Shaping a minibinder against a Bacteroides DUF4469 protein

The target is a DUF4469 domain-containing protein from Bacteroides, possibly just one domain of it: MREAIAKTRVQILGEKTNSMYIAGSEDAATRAGDGSCTPSRNYVLNVRMLKIAGSDPSVGITLTSQSGSLIKLAADMIAVNNPSQLIILLPADLTAGTYELRVTTQYAGGGKALKTPRSMSKLITVGGDEPENPFE

Our starting design is a minibinder of 64 residues: NRFSDEELLDLIRQAYRHEGLSDEDDLYNVAVMNIEDTEAYRNDPEYYKRRIRELVRRFRAEQQ

Here is the predicted structure of the unmutated complex.
Amino acid sequence: MREAIAKTRVQILGEKTNSMYIAGSEDAATRAGDGSCTPSRNYVLNVRMLKIAGSDPSVGITLTSQSGSLIKLAADMIAVNNPSQLIILLPADLTAGTYELRVTTQYAGGGKALKTPRSMSKLITVGGDEPENPFE
Amino acid sequence: NRFSDEELLDLIRQAYRHEGLSDEDDLYNVAVMNIEDTEAYRNDPEYYKRRIRELVRRFRAEQQ
């Protein structure tokens, strides 16, 4: 009984360390959770209190390459958008490399939308995660 | 029902310092957002809304 109560308190306190964050990810094509992703396929973000919302032009998801090239995802490439999960369709024309995936939002839970957009980022990689073909 | 004033202030400080929010409504809404899914908040939402609003006002006054 006390262990369960203490675990609940630690869980609540842990939730207070960040107001929003990306807790993990999964490439829907390979099921890898290491930040690798596949163009033209869904990418799953497990998140906390991070939903894409608001009218500011910066709101949405951007991918920035190492060379600084930036792609903003169209709204129809965001298949699931809730405070615990984002699922996006990656552009088909992503080249191999490392990208900053950046989520910008005015979401503030059940209250009024934020006046100031805020962002959370994750590094992702393209082209490094094809499963080996055992017949090669 | 267990968030102390200091824990609530820490949420406000994090939003200000690490998320770049300075508007009182933004600070209030983010602090509420961080606890709105907890048992403590659900047991007494009006207490926490009122308390966080007061703490945001005090925090902003201290920044001037």

The binder presents its first two helices and their adjoining loops. Its acidic D23, D25 and D26 gather around the target's K115, and its E19 pairs with the target's R118. Farther along, the binder's M33 lies against the target's M49 and the loop from Y107 to G109.

Every structure here is computed, and every binding outcome is inferred from those structures rather than measured. Each step mutates the working design, the best so far. Mutated residues are always the binder's, and the residues they touch are the target's.

Problem. M33, in helix 2, rests against S19, M49, Y107, A108 and G109. Is M33W positive, negative or null for affinity?

Solution. Negative, by prediction. The variant finds no reliable pose, perhaps because a rigid indole cannot fit where flexible methionine does.

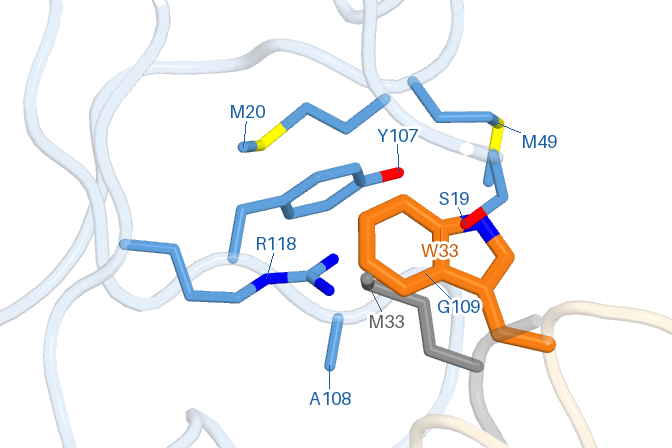
M33W near the target's M49 and Y107 to G109, with the old side chain gray, the new one orange and target residues blue. These views use one predicted model apiece and draw its polar contacts as dashes; some don't hold up in repeat predictions, and the text doesn't count them.

Problem. Next comes M33E at the same site, with T38K at a loop residue that grazes I12. Is this variant a downgrade?

Solution. No, the prediction is essentially a lateral move, and the working design stands. In a shifted pose, E33 keeps most of methionine's packing, hydrogen bonds to S19 and the G109 backbone, and forms a salt bridge with R118. K38 meets K16. The binder's N34 and D37 gain polar contacts, but its E36 loses a hydrogen bond to the G110 backbone. Gains and losses may cancel.

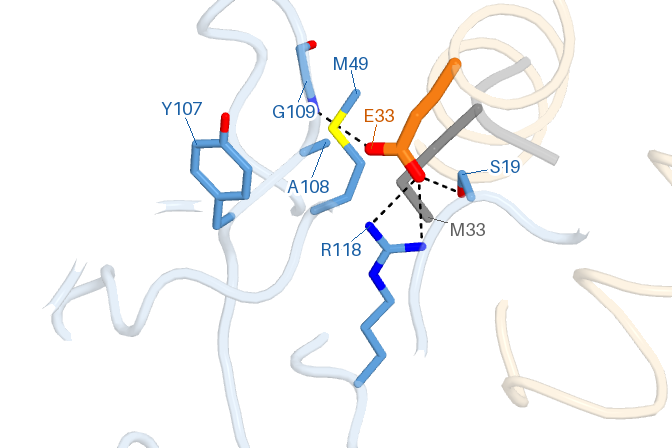
M33E beside the target's S19, M49, G109 and R118.

Problem. L21, in the loop between the helices, leans on T116. Is L21K predicted to strengthen or weaken binding?

Solution. It is predicted to weaken it greatly, leaving no dependable pose. Lysine probably spoils a hydrophobic contact while bringing positive charge near K115 and R118.

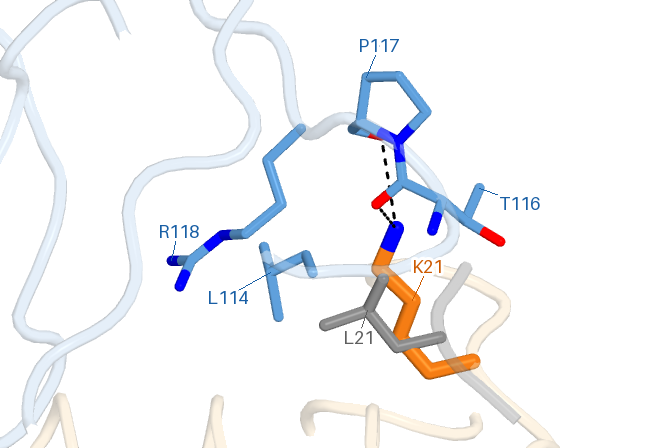
L21K with the target's L114, T116 and R118.

Problem. L11, in helix 1, has no lasting target contact, while N34, in helix 2, touches S19 and hydrogen bonds to its backbone. Are L11W and N34Q together likely to strengthen binding?

Solution. Yes, the predicted gain is large, and both enter the working design. W11 only brushes L13, and Q34 lies against S19. The pose shifts, letting the binder's E19 engage the target's S19 more closely and its L21 reach L114. Better seating may explain the gain, though neither mutation can be credited alone.

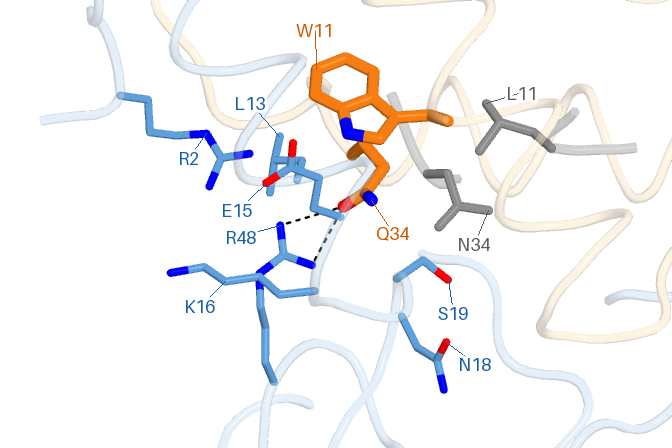
L11W and N34Q near the target's L13, S19 and R48.

Problem. N29, in helix 2, hydrogen bonds to the K112 backbone. Does N29E help or hurt?

Solution. It helps predicted binding and is carried forward. E29 keeps that bond and adds packing against G111 and K112. The extra length probably helps, and negative charge should suit this lysine-rich loop, although no new salt bridge appears.

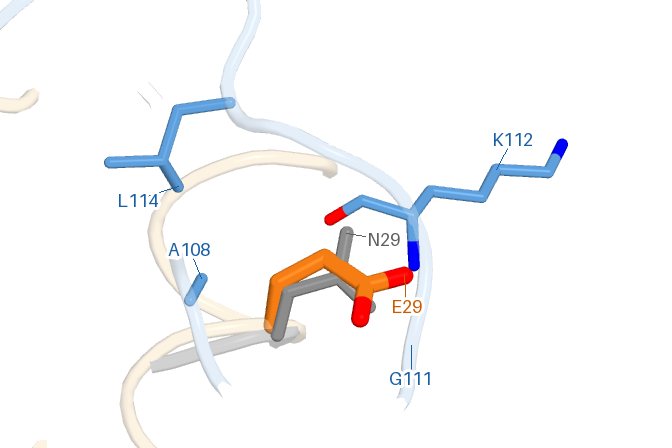
N29E beside the target's G111 and K112.

Problem. D25, in helix 2, forms a salt bridge with K115, and M33 covers S19, M49, A108 and G109. How would you rate D25E with M33A for affinity?

Solution. Most likely negative. Both new residues barely reach their partners, and the binder's E19, V30 and E36 lose packing too. Alanine is probably too short, and glutamate may misplace the charge, but their effects cannot be separated.

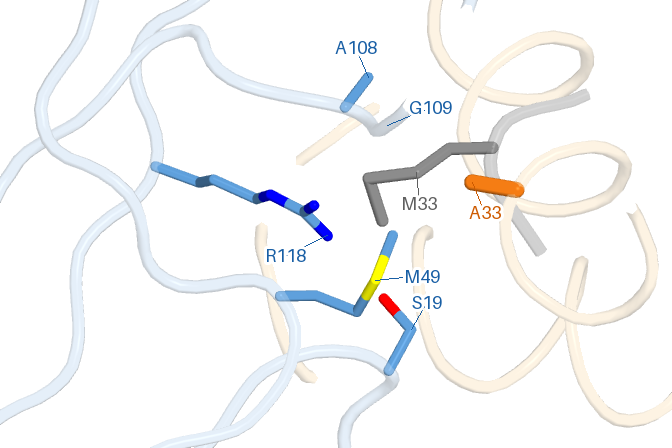
M33A facing the target's M49, A108 and G109.

Problem. Q14, in helix 1, sits against T17. Should Q14M be considered a downgrade?

Solution. Yes, a predicted downgrade. M14 spreads across T17, N18 and S19, and the binder's E19 gains packing on R118, while its V30 loses L114. These contacts do not clearly explain the result, though methionine cannot donate the hydrogen bond that Q14 makes to the T17 backbone in some models.

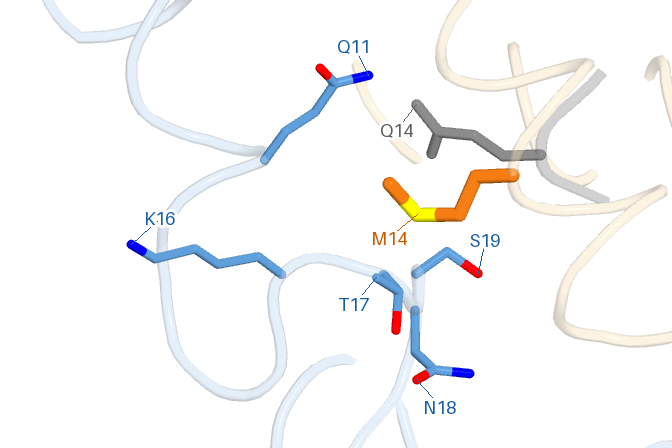
Q14M alongside the target's T17, N18 and S19.

Problem. V30, in helix 2, contacts L114, while the loop residue D37 has no regular partner. Do V30N and D37E strengthen or weaken binding?

Solution. They are predicted to strengthen it, and both join the working design. N30 hydrogen bonds to S19 and R118, while E37 remains unengaged. The binder's M33 trades S19 for Y107, and its Q34 bonds to the S19 backbone. The new amide is the likelier contributor, though it is not tested alone.

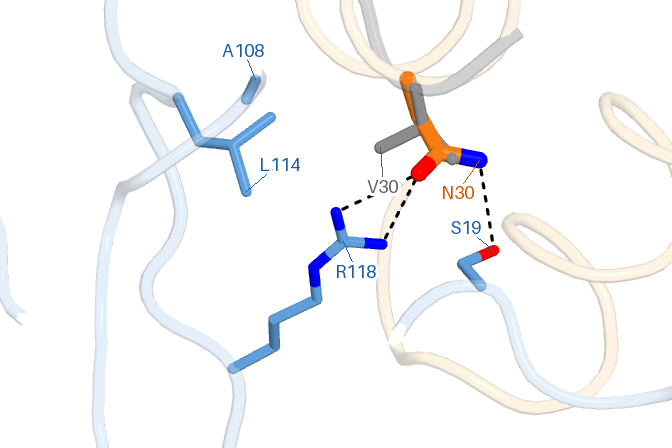
V30N among the target's S19, L114 and R118.

Problem. The loop residue G20 skims T116, and Q34 now hydrogen bonds to both R48 and the S19 backbone. Is G20L with Q34A likely to strengthen binding?

Solution. No, it probably weakens it severely. L20 still only skims T116, and A34 hardly reaches S19 or R48. The pose moves, and the binder's Q14 and E19 lose packing. Removing the amide is a plausible cause, but the loop may also need glycine's flexibility.

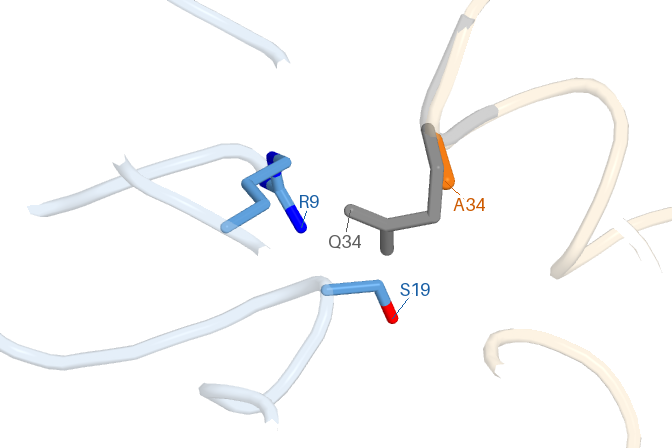
Q34A with the target's R9 and S19, the old binder overlaid on the new pose.

Problem. N30 links S19 and R118 through hydrogen bonds. Does N30Q help or hurt?

Solution. It hurts predicted binding badly. Q30 keeps S19 but loses R118. As the pose shifts, the binder's M33 leaves Y107 and its Q34 loses its hydrogen bonds. A single extra methylene seems enough to put this network out of register.

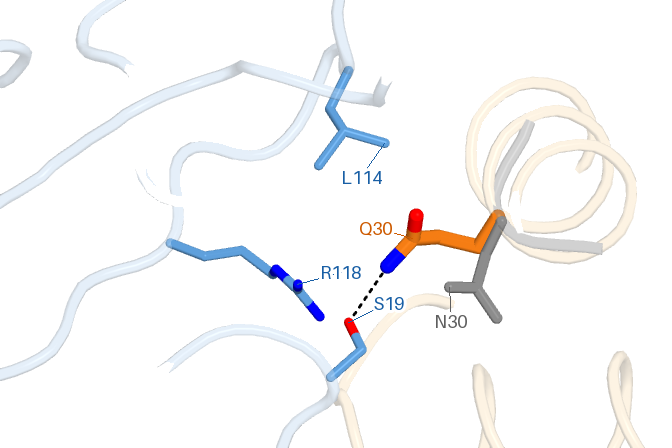
N30Q near the target's S19 and R118, the old binder overlaid on the new pose.

Problem. L21 rests on L114 and T116, and Q34 bonds to S19 and R48. Are L21I and Q34M positive, negative or null for affinity?

Solution. Strongly negative, most likely, with no convincing pose. Methionine lacks the amide's hydrogen bonding, and isoleucine branches closer to the backbone than leucine does. Either could be responsible.

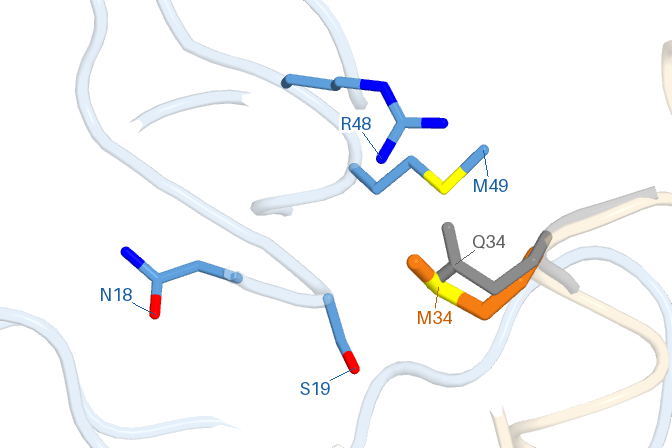
Q34M near the target's S19 and R48, the variant overlaid on the earlier pose.

Problem. D26, in helix 2, lies against L114 and K115 and hydrogen bonds to the K115 and T116 backbone and the T116 side chain. Is D26K, combined with Q34N at the S19 and R48 contact, a downgrade?

Solution. Yes, a steep predicted downgrade, and no pose can be trusted. Lysine cannot accept those hydrogen bonds and would be expected to repel K115. The shorter N34 may add to the loss.

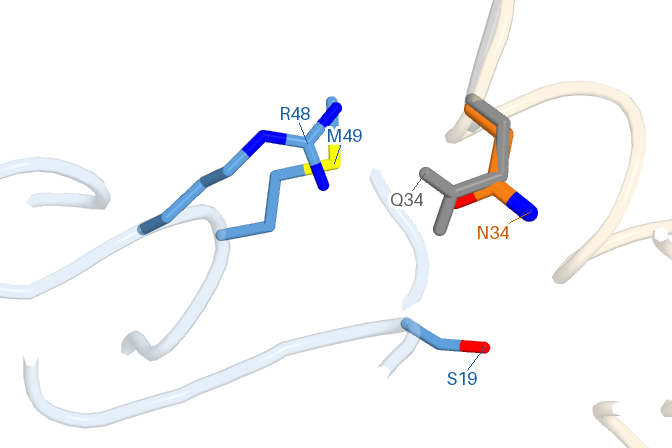
Q34N near the target's S19 and R48, the variant overlaid on the earlier pose.

Problem. The loop residue D23 makes a salt bridge with K115, and N30 bonds to S19 and R118. Will D23A with N30L strengthen or weaken binding?

Solution. It is predicted to weaken it sharply. A23 loses contact, L30 scarcely meets S19 or R118, and the binder's Q34 loses its hydrogen bonds. The binder's E19 gains packing on N18, which apparently cannot make up for the missing polar interactions.

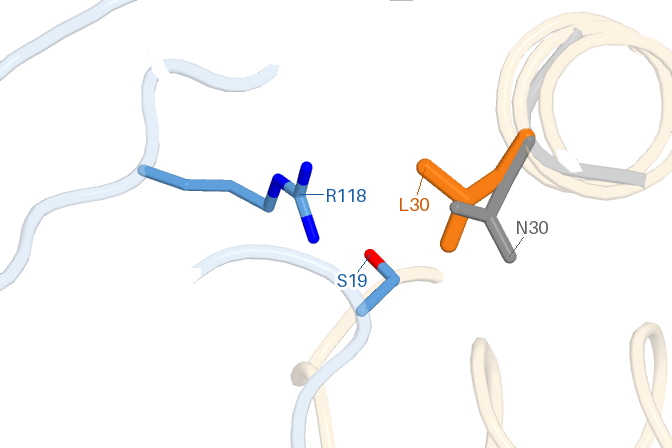
N30L facing the target's S19 and R118, the old binder overlaid on the new pose.

Problem. Q14 hydrogen bonds to the T17 backbone, while the loop residue E19 bonds to S19 and forms a salt bridge with R118. Are Q14L and E19R likely to strengthen binding?

Solution. No, the predicted loss is large, with no credible pose. Arginine would face R118 with like charge, and leucine cannot replace glutamine's hydrogen bond. Both may matter.

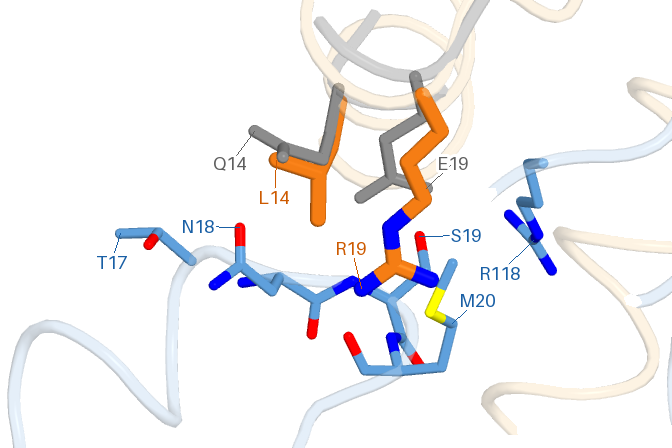
Q14L and E19R near the target's T17, S19 and R118, the variant overlaid on the earlier pose.

Problem. D26 grips the stretch from L114 to T116, and M33 covers M49 and Y107 to G109. Does D26E with M33V help or hurt?

Solution. It hurts greatly in the prediction, which settles on no firm pose. Glutamate keeps the charge but may overshoot aspartate's partners, while short, branched valine probably cannot reach as methionine does.

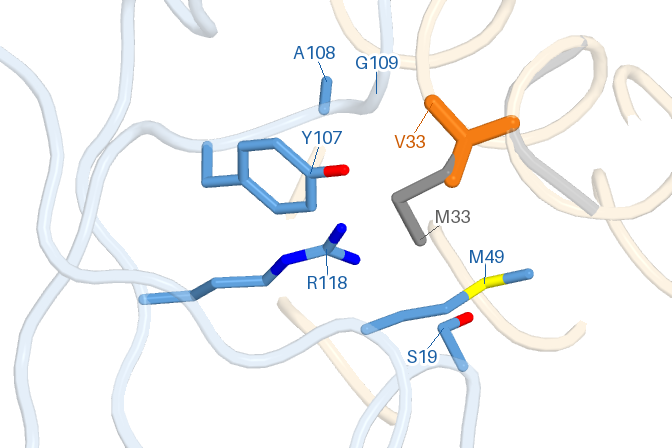
M33V near the target's M49 and Y107 to G109, the variant overlaid on the earlier pose.

Problem. N30 and Q34 share S19 and bond to R118 and R48 respectively. How would you rate N30W with Q34N for affinity?

Solution. Very negative, most likely. W30 presses on S19 and M20 without the old hydrogen bonds, and N34 only grazes S19, R48 and M49. In the shifted pose, the binder's E19 loses its side-chain bond to S19 and its Q14 stops packing on T17. Excess bulk at one site and insufficient reach at the other may both contribute.

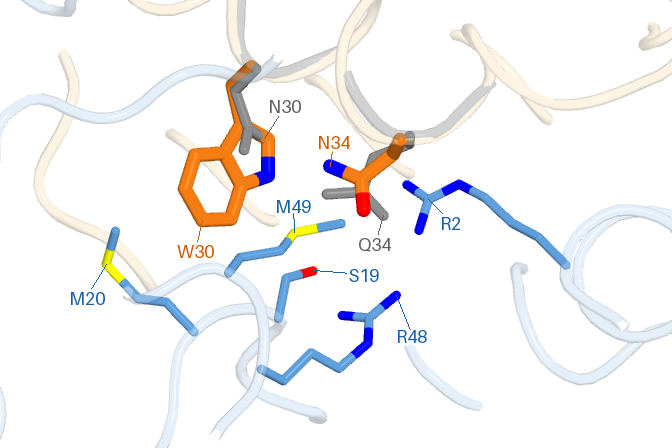
N30W and Q34N near the target's S19, M20 and R48, the old binder overlaid on the new pose.

Problem. D26 hydrogen bonds to K115 and T116. Is D26N a downgrade?

Solution. Yes, a major predicted downgrade, again without a reliable pose. Asparagine preserves the size but removes the charge and replaces an accepting oxygen with a donor group. Together with the lysine and glutamate variants, this suggests a need for a short carboxylate.

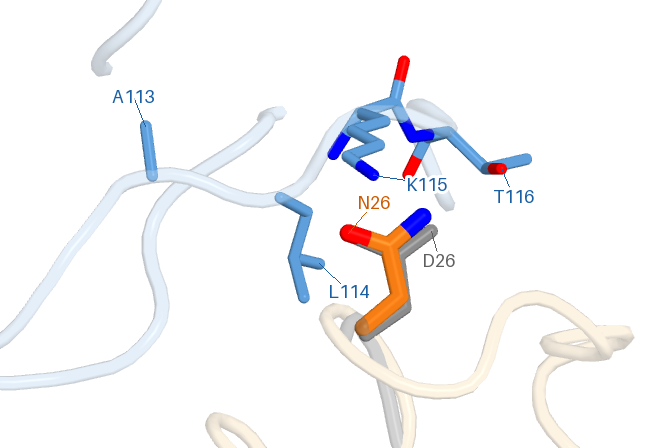
D26N beside the target's L114, K115 and T116, the variant overlaid on the earlier pose.

The best design overall is the one from step 8, carrying L11W, N29E, V30N, N34Q and D37E. Its interface is confidently modelled, with W11 now against the target's S19, and its predicted binding is far better than the starting design's.

Its sequence is: NRFSDEELLDWIRQAYRHEGLSDEDDLYENAVMQIEETEAYRNDPEYYKRRIRELVRRFRAEQQ

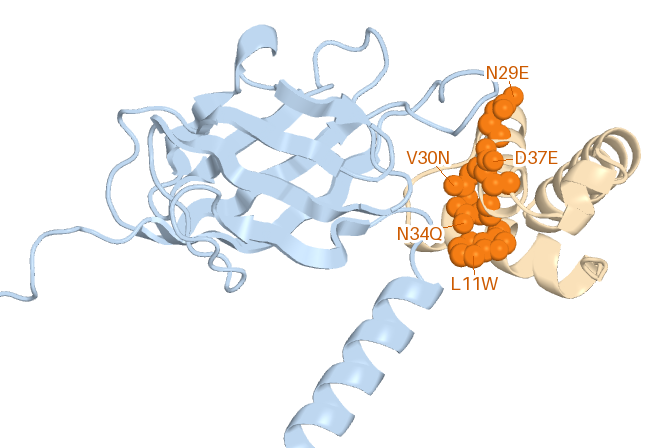
The final complex, with the target pale blue, the binder pale orange and the side chains that differ from the start as orange spheres.

What does this target want? The predictions favor acidic binder residues along its basic surface: D23, D25 and especially D26 around K115, E29 beside K112, and E19 opposite R118. They favor amides of particular lengths, with N30 linking the target's S19 and R118, Q34 reaching its S19 and R48, and Q14 at its T17. For packing, they favor the binder's L21 against L114 and T116, and a long, flexible side chain such as M33 over M49 and Y107 to G109. W11 is worth keeping, though its own contribution is unresolved.

The predictions disfavor positive charge at binder positions 19, 21 and 26, hydrophobic replacements for the interface amides, and very bulky or short residues at 33. Several of these warnings rest on paired mutations, but D26N and N30Q each show alone that a seemingly conservative change can cost much of the predicted binding.